# Nanobody design against a mycobacterial HypC chaperone

The target was a HypC/HybG/HupF family hydrogenase formation chaperone from Mycobacterium sp.

Target sequence: MCLGIPGQVVRMLDGYNDQVALVDVVGEHRKVNVGMLPEETFAPGDWVIIHMGFVVEKTDKAGAEEAMAGLKLMGSGGGEPEGIN

Starting nanobody, numbered sequentially along the chain: QVQLVETGGGLVQAGGSLRLSCAASGRAISEFLVAWFRQAPGTEREFVALINKEGFTLYADSVKGRFVISRDNDKNMAYLQMNSLKSEDTAIYYCGAVGENPFFDFDNLDSYDYWGQGTQVTVSS

Predicted complex (target, then binder):
Amino acid sequence: MCLGIPGQVVRMLDGYNDQVALVDVVGEHRKVNVGMLPEETFAPGDWVIIHMGFVVEKTDKAGAEEAMAGLKLMGSGGGEPEGIN
Amino acid sequence: QVQLVETGGGLVQAGGSLRLSCAASGRAISEFLVAWFRQAPGTEREFVALINKEGFTLYADSVKGRFVISRDNDKNMAYLQMNSLKSEDTAIYYCGAVGENPFFDFDNLDSYDYWGQGTQVTVSS
């Protein structure tokens, strides 16, 4: 639905009332707000779709690969120097 | 072209409150995610709070529970209500805005398209 960046949850961060996760995005860890999906839980290894710093969808590896492919199509011509390895 | 102007800074006693305003012109603030950053002398500009277009918020640990970010799209304004101020809150506060950025990283200053000039907040003991 929404074009977003795929990521994989590393862990939930303490001190954010369970509202922030550390997420691996193309090899870089980013702090991401999960508050838009209050009924979801997030654990290490979970795949998510991120839009503008917020998780908008919980997904799986296949869904993450589709999202990455969509980003490469949007940014064709060298927007992303490296994809998922 | 978008311009952002911060107002509401000043001198306040520890334990006091201030409300900062970020006025947008040129485009509707409803098009943007808005963030506040701050910079104290001798430090790097650091994230304080953000509010996305849907109204969801994120706060730095150091201000959570004391600061409240909000937006009023009808007035083309964003606000930072700062309560229970401490001397360590002394800084220049900047509002930043971004429309759509697929590589948005809230901690990265380069993720934001527009910045205001900043407003000084000084908290005296």

All structures and outcomes described here were predicted by computation, and none was measured in an experiment.

## Positions in CDR3

Round 1 put alanine in place of the binder's Gly99, a CDR3 residue that only grazed the target's Met52. The edit was predicted to be tolerated, and the starting design remained the current lead. Alanine grazed Met52 too, so its methyl group apparently added little.

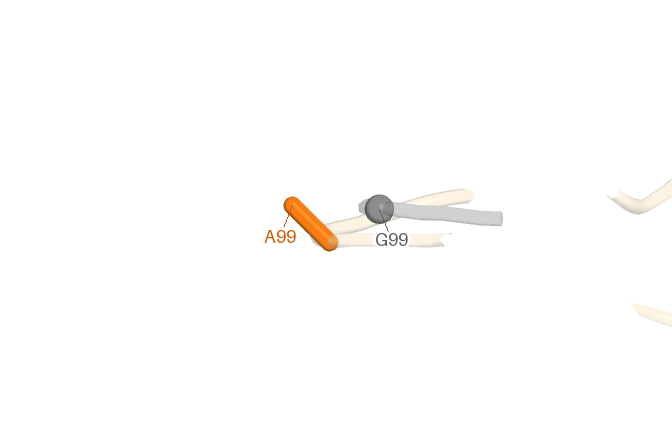
Alanine (orange) in place of Gly99 (gray), with no target residue, otherwise drawn in blue, close enough to appear. The close-ups each come from a single predicted structure, whose polar contacts are dashed; only those that persist from model to model count as bonds in the text.

Round 2 tried alanine in place of Phe103, whose ring brushed the target's Ile5 and Arg30. Predicted binding was about unchanged, and the edit was not kept. Alanine brushed Arg30 and Pro81 in a shifted pose, where the binder lost contacts with the target's Gly35 and Asn33 but gained others with Tyr16, Val20 and Met52. These changes may have offset one another.

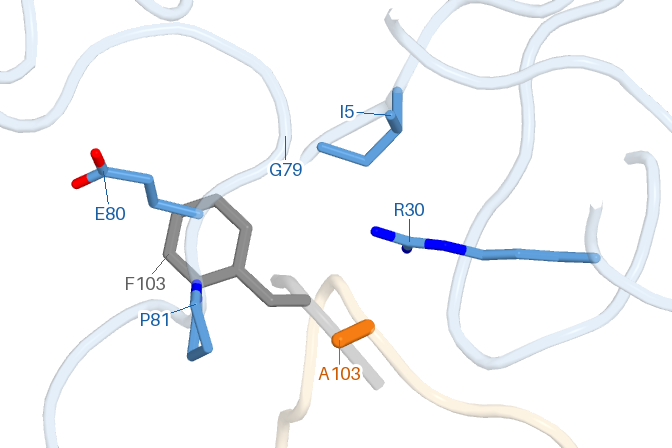
Alanine in place of Phe103, near the target's Ile5, Arg30 and Pro81.

## CDR2 and the target's Phe54

Round 3 combined serine in place of Asn52 with phenylalanine in place of Tyr59. In CDR2, Asn52 had rested against the target's Phe54, while Tyr59 had skimmed the target's Tyr16. The variant was expected to be a weaker binder and was dropped. Serine still met Phe54, Phe59 had no lasting contact, and CDR2 lost its hold on the target's Gly35 and Asn33. Neither edit could be blamed individually.

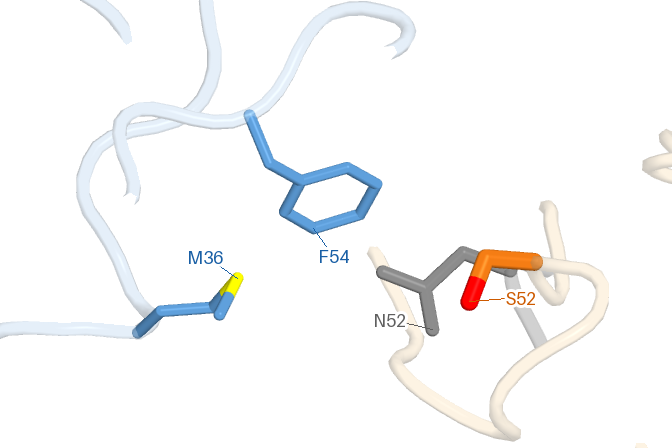
Serine in place of Asn52, beside the target's Met36 and Phe54.

Round 4 returned to that contact with the target's Phe54, using glycine in place of Asn52. The result was a large predicted loss, leaving the current lead unchanged. No reliable bound structure emerged. Glycine removes the side chain and frees the backbone, so it may have both opened a gap and loosened the loop.

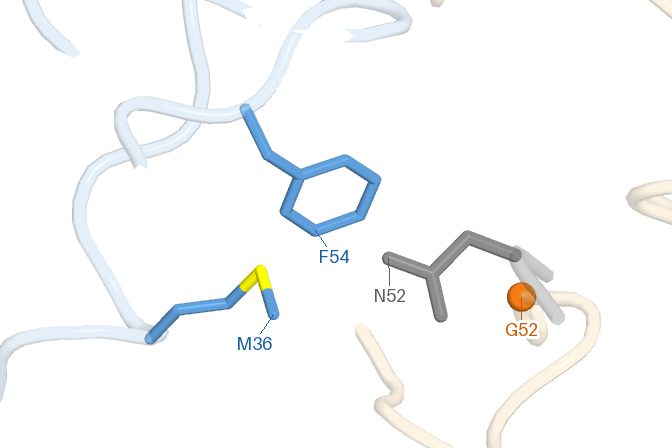
Glycine in place of Asn52, with the target's Met36 and Phe54.

## Along the CDR3 loop

Round 5 introduced tyrosine in place of Pro102, which lay just within reach of the target's Ile5 and Leu71. This was predicted to boost binding, and the variant became the current lead. Tyrosine packed against Leu71, on a target helix, probably because it extends much farther than proline. The pose also moved: the binder's Asp61 gained a hydrogen bond to the target's Tyr16 backbone, and Phe103 settled onto the target's Ile5, although a hydrogen bond to the target's Asn33 disappeared.

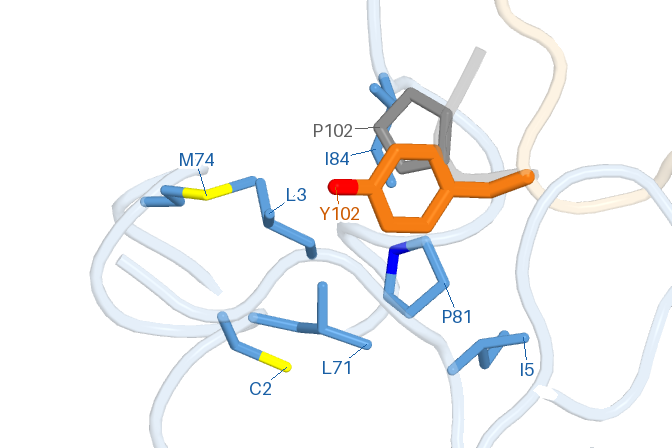
Tyrosine in place of Pro102, near the target's Ile5, Leu71, Met74 and Pro81.

Round 6 tested arginine in place of Phe104, whose ring lay on the target's Met52 and Gly53. It was predicted to be severely damaging and was discarded. The variant had no dependable pose. A flat, nonpolar ring suits a methionine and the exposed backbone of a glycine, whereas a flexible, charged chain probably could not cover them favorably.

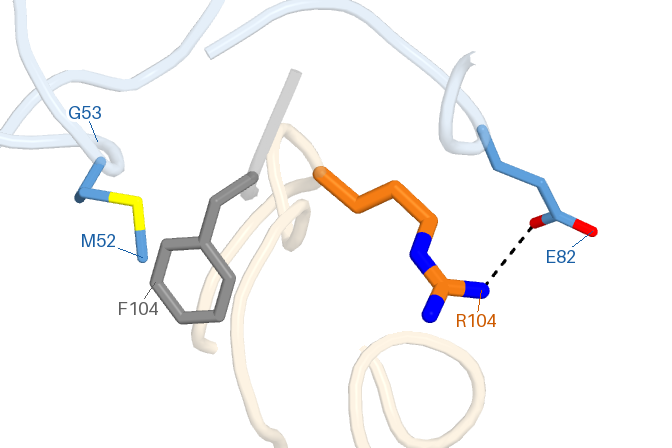
Arginine in place of Phe104, with the target's Met52, Gly53 and Glu82.

Round 7 paired alanine in place of Gly99 with tyrosine in place of Phe103. The glycine had grazed the target's Met52, and the phenylalanine had packed against Ile5 and Arg30, with a backbone hydrogen bond to the latter. Together the edits were predicted to be advantageous, and both entered the current lead. Ala99 still only grazed Met52, while Tyr103 kept the hydrogen bond and lay against the target's Arg30 and Pro81. Alanine alone had been neutral in an earlier design, but tyrosine was not tested alone, so the credit belonged to the pair.

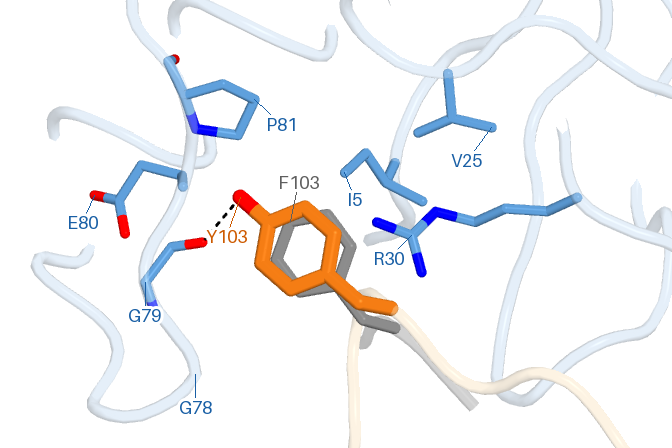
Tyrosine in place of Phe103, among the target's Ile5, Val25, Arg30 and Pro81.

Round 8 placed aspartate in place of Phe106, which contacted the target's Tyr16, Val20 and Lys31. Predicted binding was greatly diminished, and the edit was rejected. No trustworthy pose was found. Although aspartate can pair with lysine, this patch probably needed nonpolar coverage of the tyrosine, the valine and the lysine's carbon chain.

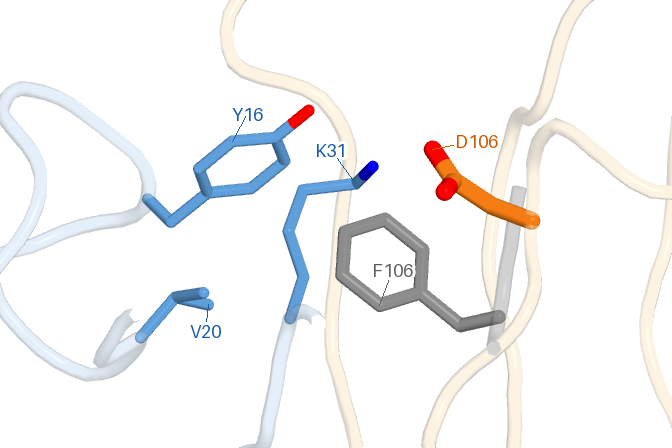
Aspartate in place of Phe106, laid onto the earlier design's pose, with the target's Tyr16, Val20 and Lys31.

## Around the target's Met52 and Phe54

Round 9 used tyrosine in place of Phe56, a CDR2 residue lying across the target's Gly35, Met36 and Phe54. The edit was predicted to be tolerated but was not adopted. Tyrosine lost Gly35 and kept Met36 and Phe54, suggesting that the ring did the useful work and the hydroxyl mattered little.

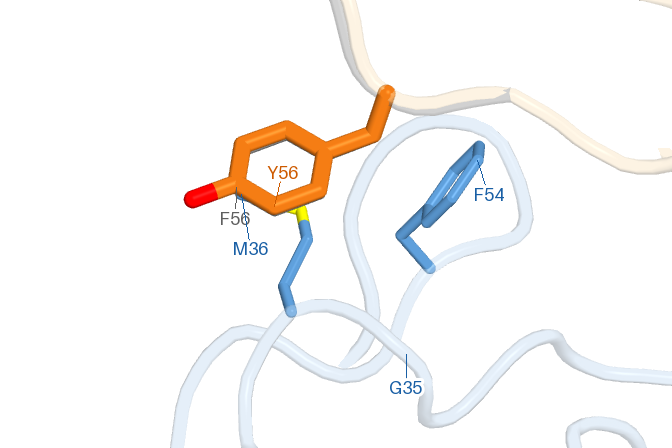
Tyrosine in place of Phe56, beside the target's Gly35, Met36 and Phe54.

Round 10 made two CDR3 edits, methionine in place of Val98 and leucine in place of Glu100. The valine had packed against the target's Met52, and the glutamate had hydrogen-bonded to His51. This variant was expected to be a much weaker binder and was set aside. Its placement on the target was uncertain. Methionine might have crowded Met52, and leucine cannot make the glutamate's hydrogen bond, but the two effects could not be separated.

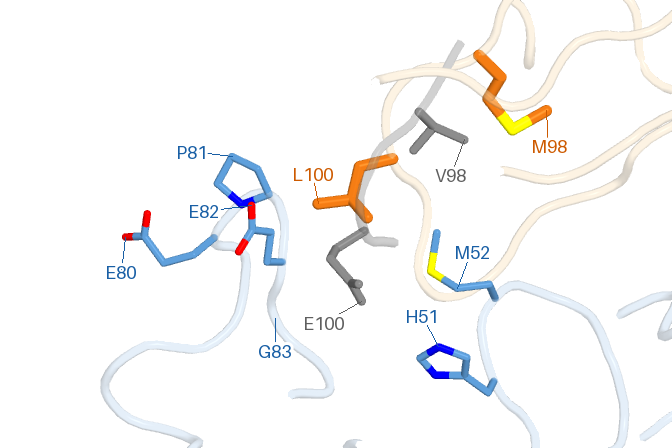
Methionine in place of Val98 and leucine in place of Glu100, near the target's His51 and Met52.

Round 11 moved to CDR1, with tyrosine in place of Leu33, which lightly touched the target's Met52 and Phe54. A large predicted loss followed, so leucine stayed. Tyrosine packed against both residues and hydrogen-bonded to the Met52 backbone, but the binder's Tyr103 lost its hydrogen bond to the target's Arg30, and Phe104 left the target's Gly53. The bulkier side chain seemed to have made its own contacts at the expense of CDR3.

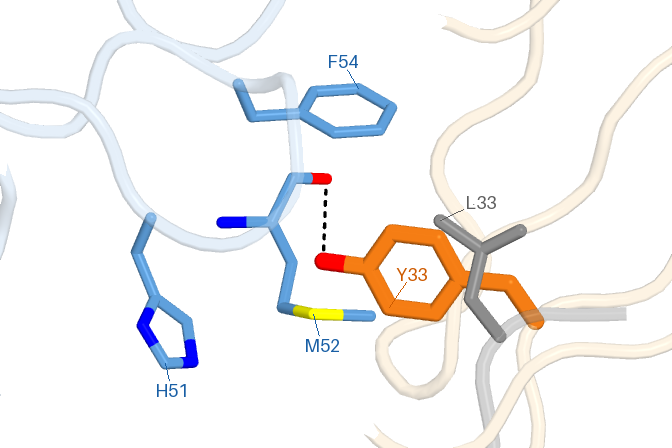
Tyrosine in place of Leu33, with the target's His51, Met52 and Phe54.

## Side chains of CDR3 and CDR2

Round 12 tried leucine in place of Tyr102, the binder residue resting on the target's Leu71. It was predicted to diminish binding and was not kept. Leucine met the target's Ile5 instead, and the binder lost contacts with Tyr16 and Pro81. Being nonpolar was apparently not enough here, perhaps because leucine is too short.

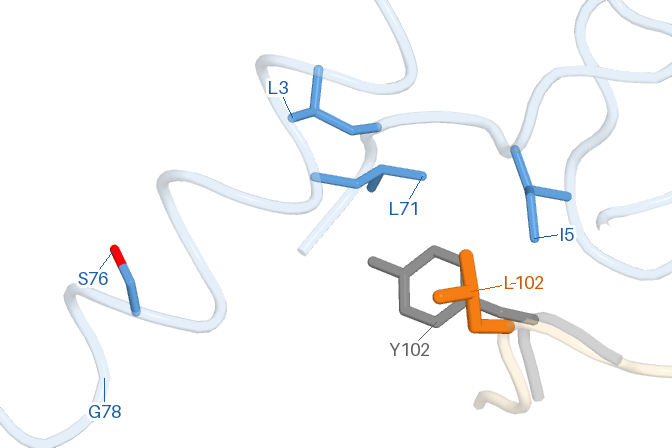
Leucine in place of Tyr102, near the target's Leu3, Ile5 and Leu71.

Round 13 revisited the target's Tyr16, Val20 and Lys31, with serine in place of Phe106, which covered them. The edit was predicted to be very damaging, and phenylalanine was retained. Serine made no stable contact, and the binder's Leu58 came away from Tyr16 and Val20, despite new CDR3 contacts with the target's His51 and Met74. Since neutral serine fared as badly as aspartate, the missing ring was the likely common cause.

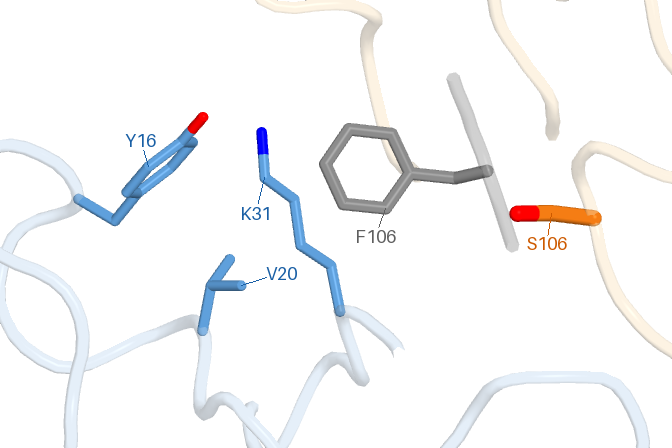
Serine in place of Phe106, facing the target's Tyr16, Val20 and Lys31.

Round 14 put asparagine in place of Phe56, the ring on the target's Gly35, Met36 and Phe54. This was a predicted loss, and the current lead stood. Asparagine touched Met36 and Phe54 just as tyrosine had, so the difference probably lay in the quality of packing: a small polar amide covers these nonpolar residues less well than a ring does.

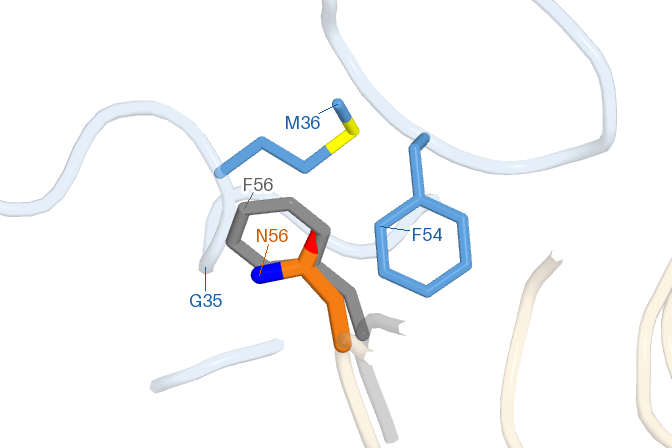
Asparagine in place of Phe56, beside the target's Gly35, Met36 and Phe54.

Round 15 examined leucine in place of Tyr59, which skimmed the target's Tyr16. The variant was expected to bind about as well as the current lead and did not replace it. Leucine's contact was equally faint, consistent with a peripheral position.

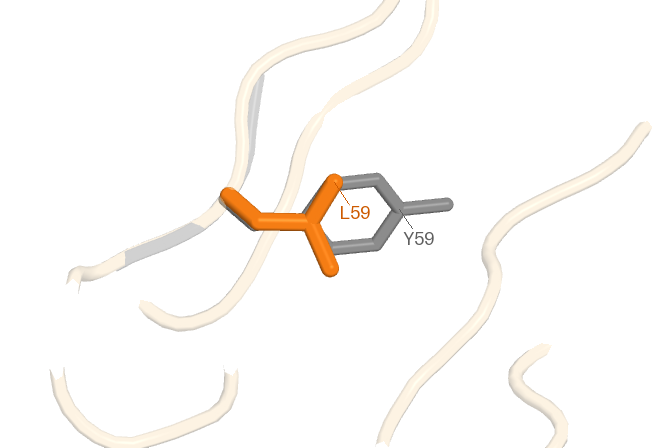
Leucine in place of Tyr59, with no target residue near enough to be drawn.

Round 16 introduced glutamate in place of Asp105, a CDR3 residue that scarcely reached the target's Lys31. It brought a large predicted gain and was carried into the current lead. Glutamate packed against the target's Arg30, formed a salt bridge with it and hydrogen-bonded to the Lys31 backbone. The charge was unchanged, so the extra methylene probably brought the carboxylate within reach of its partners. Meanwhile, the binder's Tyr103 lost its hydrogen bond to Arg30 and gained packing against the target's Val25.

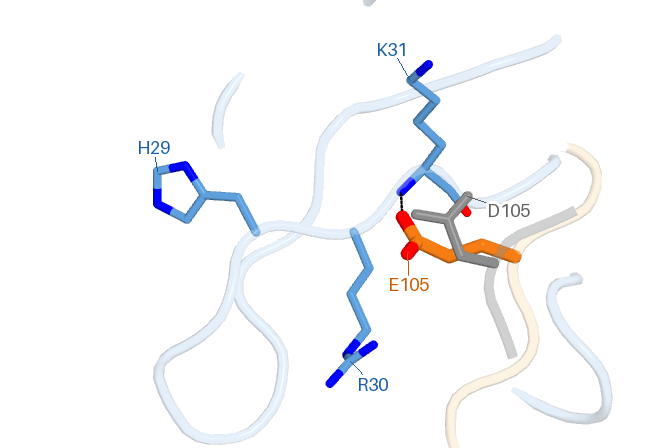
Glutamate in place of Asp105, with the target's His29, Arg30 and Lys31.

Round 17 tested arginine in place of Tyr102, which by then contacted the target's Ile5, Leu71 and Pro81. The edit was predicted to be tolerated, though tyrosine was kept. Arginine held only Ile5, as leucine had, so the contacts did not explain why it fared better. Its greater length may have helped.

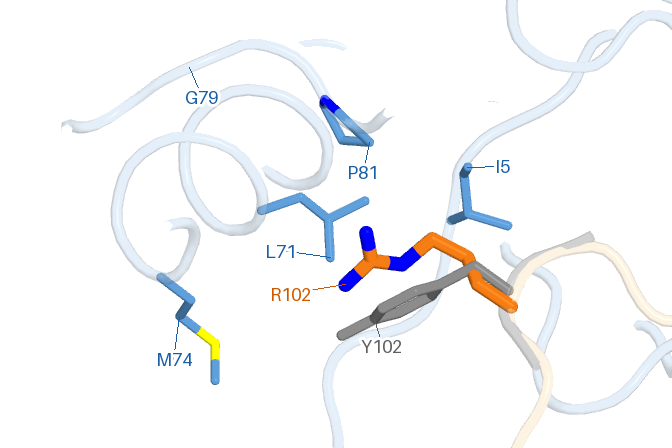
Arginine in place of Tyr102, near the target's Ile5, Leu71 and Pro81.

Round 18 tried lysine in place of Asn52, against the target's Phe54. The variant was expected to be a far weaker binder and was dropped. Lysine reached the target's Met36 as well as Phe54, but the binder's Leu58 and Asp61 lost their hold on the target's Tyr16. Taken with the glycine result, this suggested a closely fitted site that accepted neither a long, charged side chain nor the absence of one.

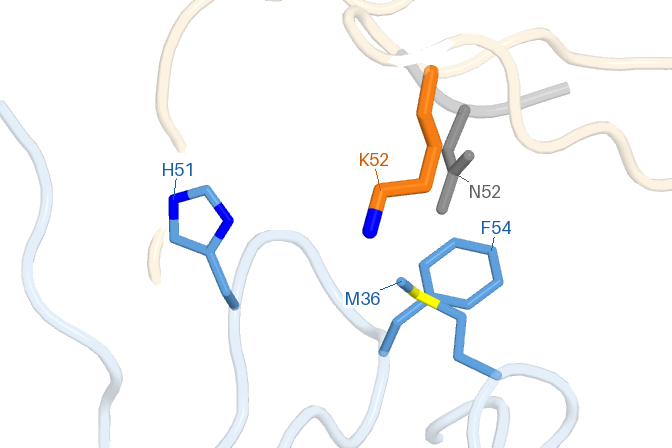
Lysine in place of Asn52, with the target's Met36, His51 and Phe54.

## The whole interface

The best design came from round 16 and carried Ala99, Tyr102, Tyr103 and Glu105, all in CDR3. Its interface was modelled with confidence, and it was expected to be a much stronger binder than the starting nanobody.

Final sequence: QVQLVETGGGLVQAGGSLRLSCAASGRAISEFLVAWFRQAPGTEREFVALINKEGFTLYADSVKGRFVISRDNDKNMAYLQMNSLKSEDTAIYYCGAVAENYYFEFDNLDSYDYWGQGTQVTVSS

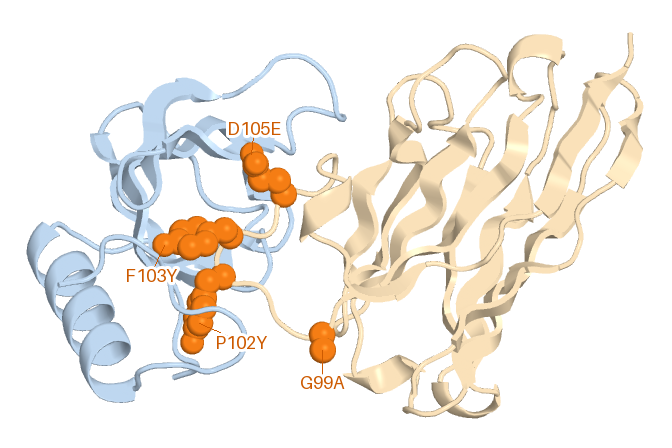
The final complex, with the target pale blue, the binder pale orange and the side chains that differ from the start as orange spheres.

The predictions favored aromatic rings over the target's nonpolar patches: binder Phe104 on Met52 and Gly53, Phe106 on Tyr16, Val20 and Lys31, and phenylalanine or tyrosine at 56 on Met36 and Phe54. Binder position 102 preferred a long side chain, tyrosine or arginine, near the target's Ile5, with Tyr103 alongside. Position 105 favored an acid long enough to reach the target's Arg30, while the binder's Asp107 paired with the neighboring Lys31.

The predictions argued against small polar replacements at binder positions 56 and 106, arginine at 104, leucine at 102, a bulky ring at 33, glycine or lysine at 52, and changing Val98 and Glu100 together to methionine and leucine. Positions 59 and 99 appeared more permissive. Above all, they favored edits that extended the interface while leaving the existing aromatic contacts seated.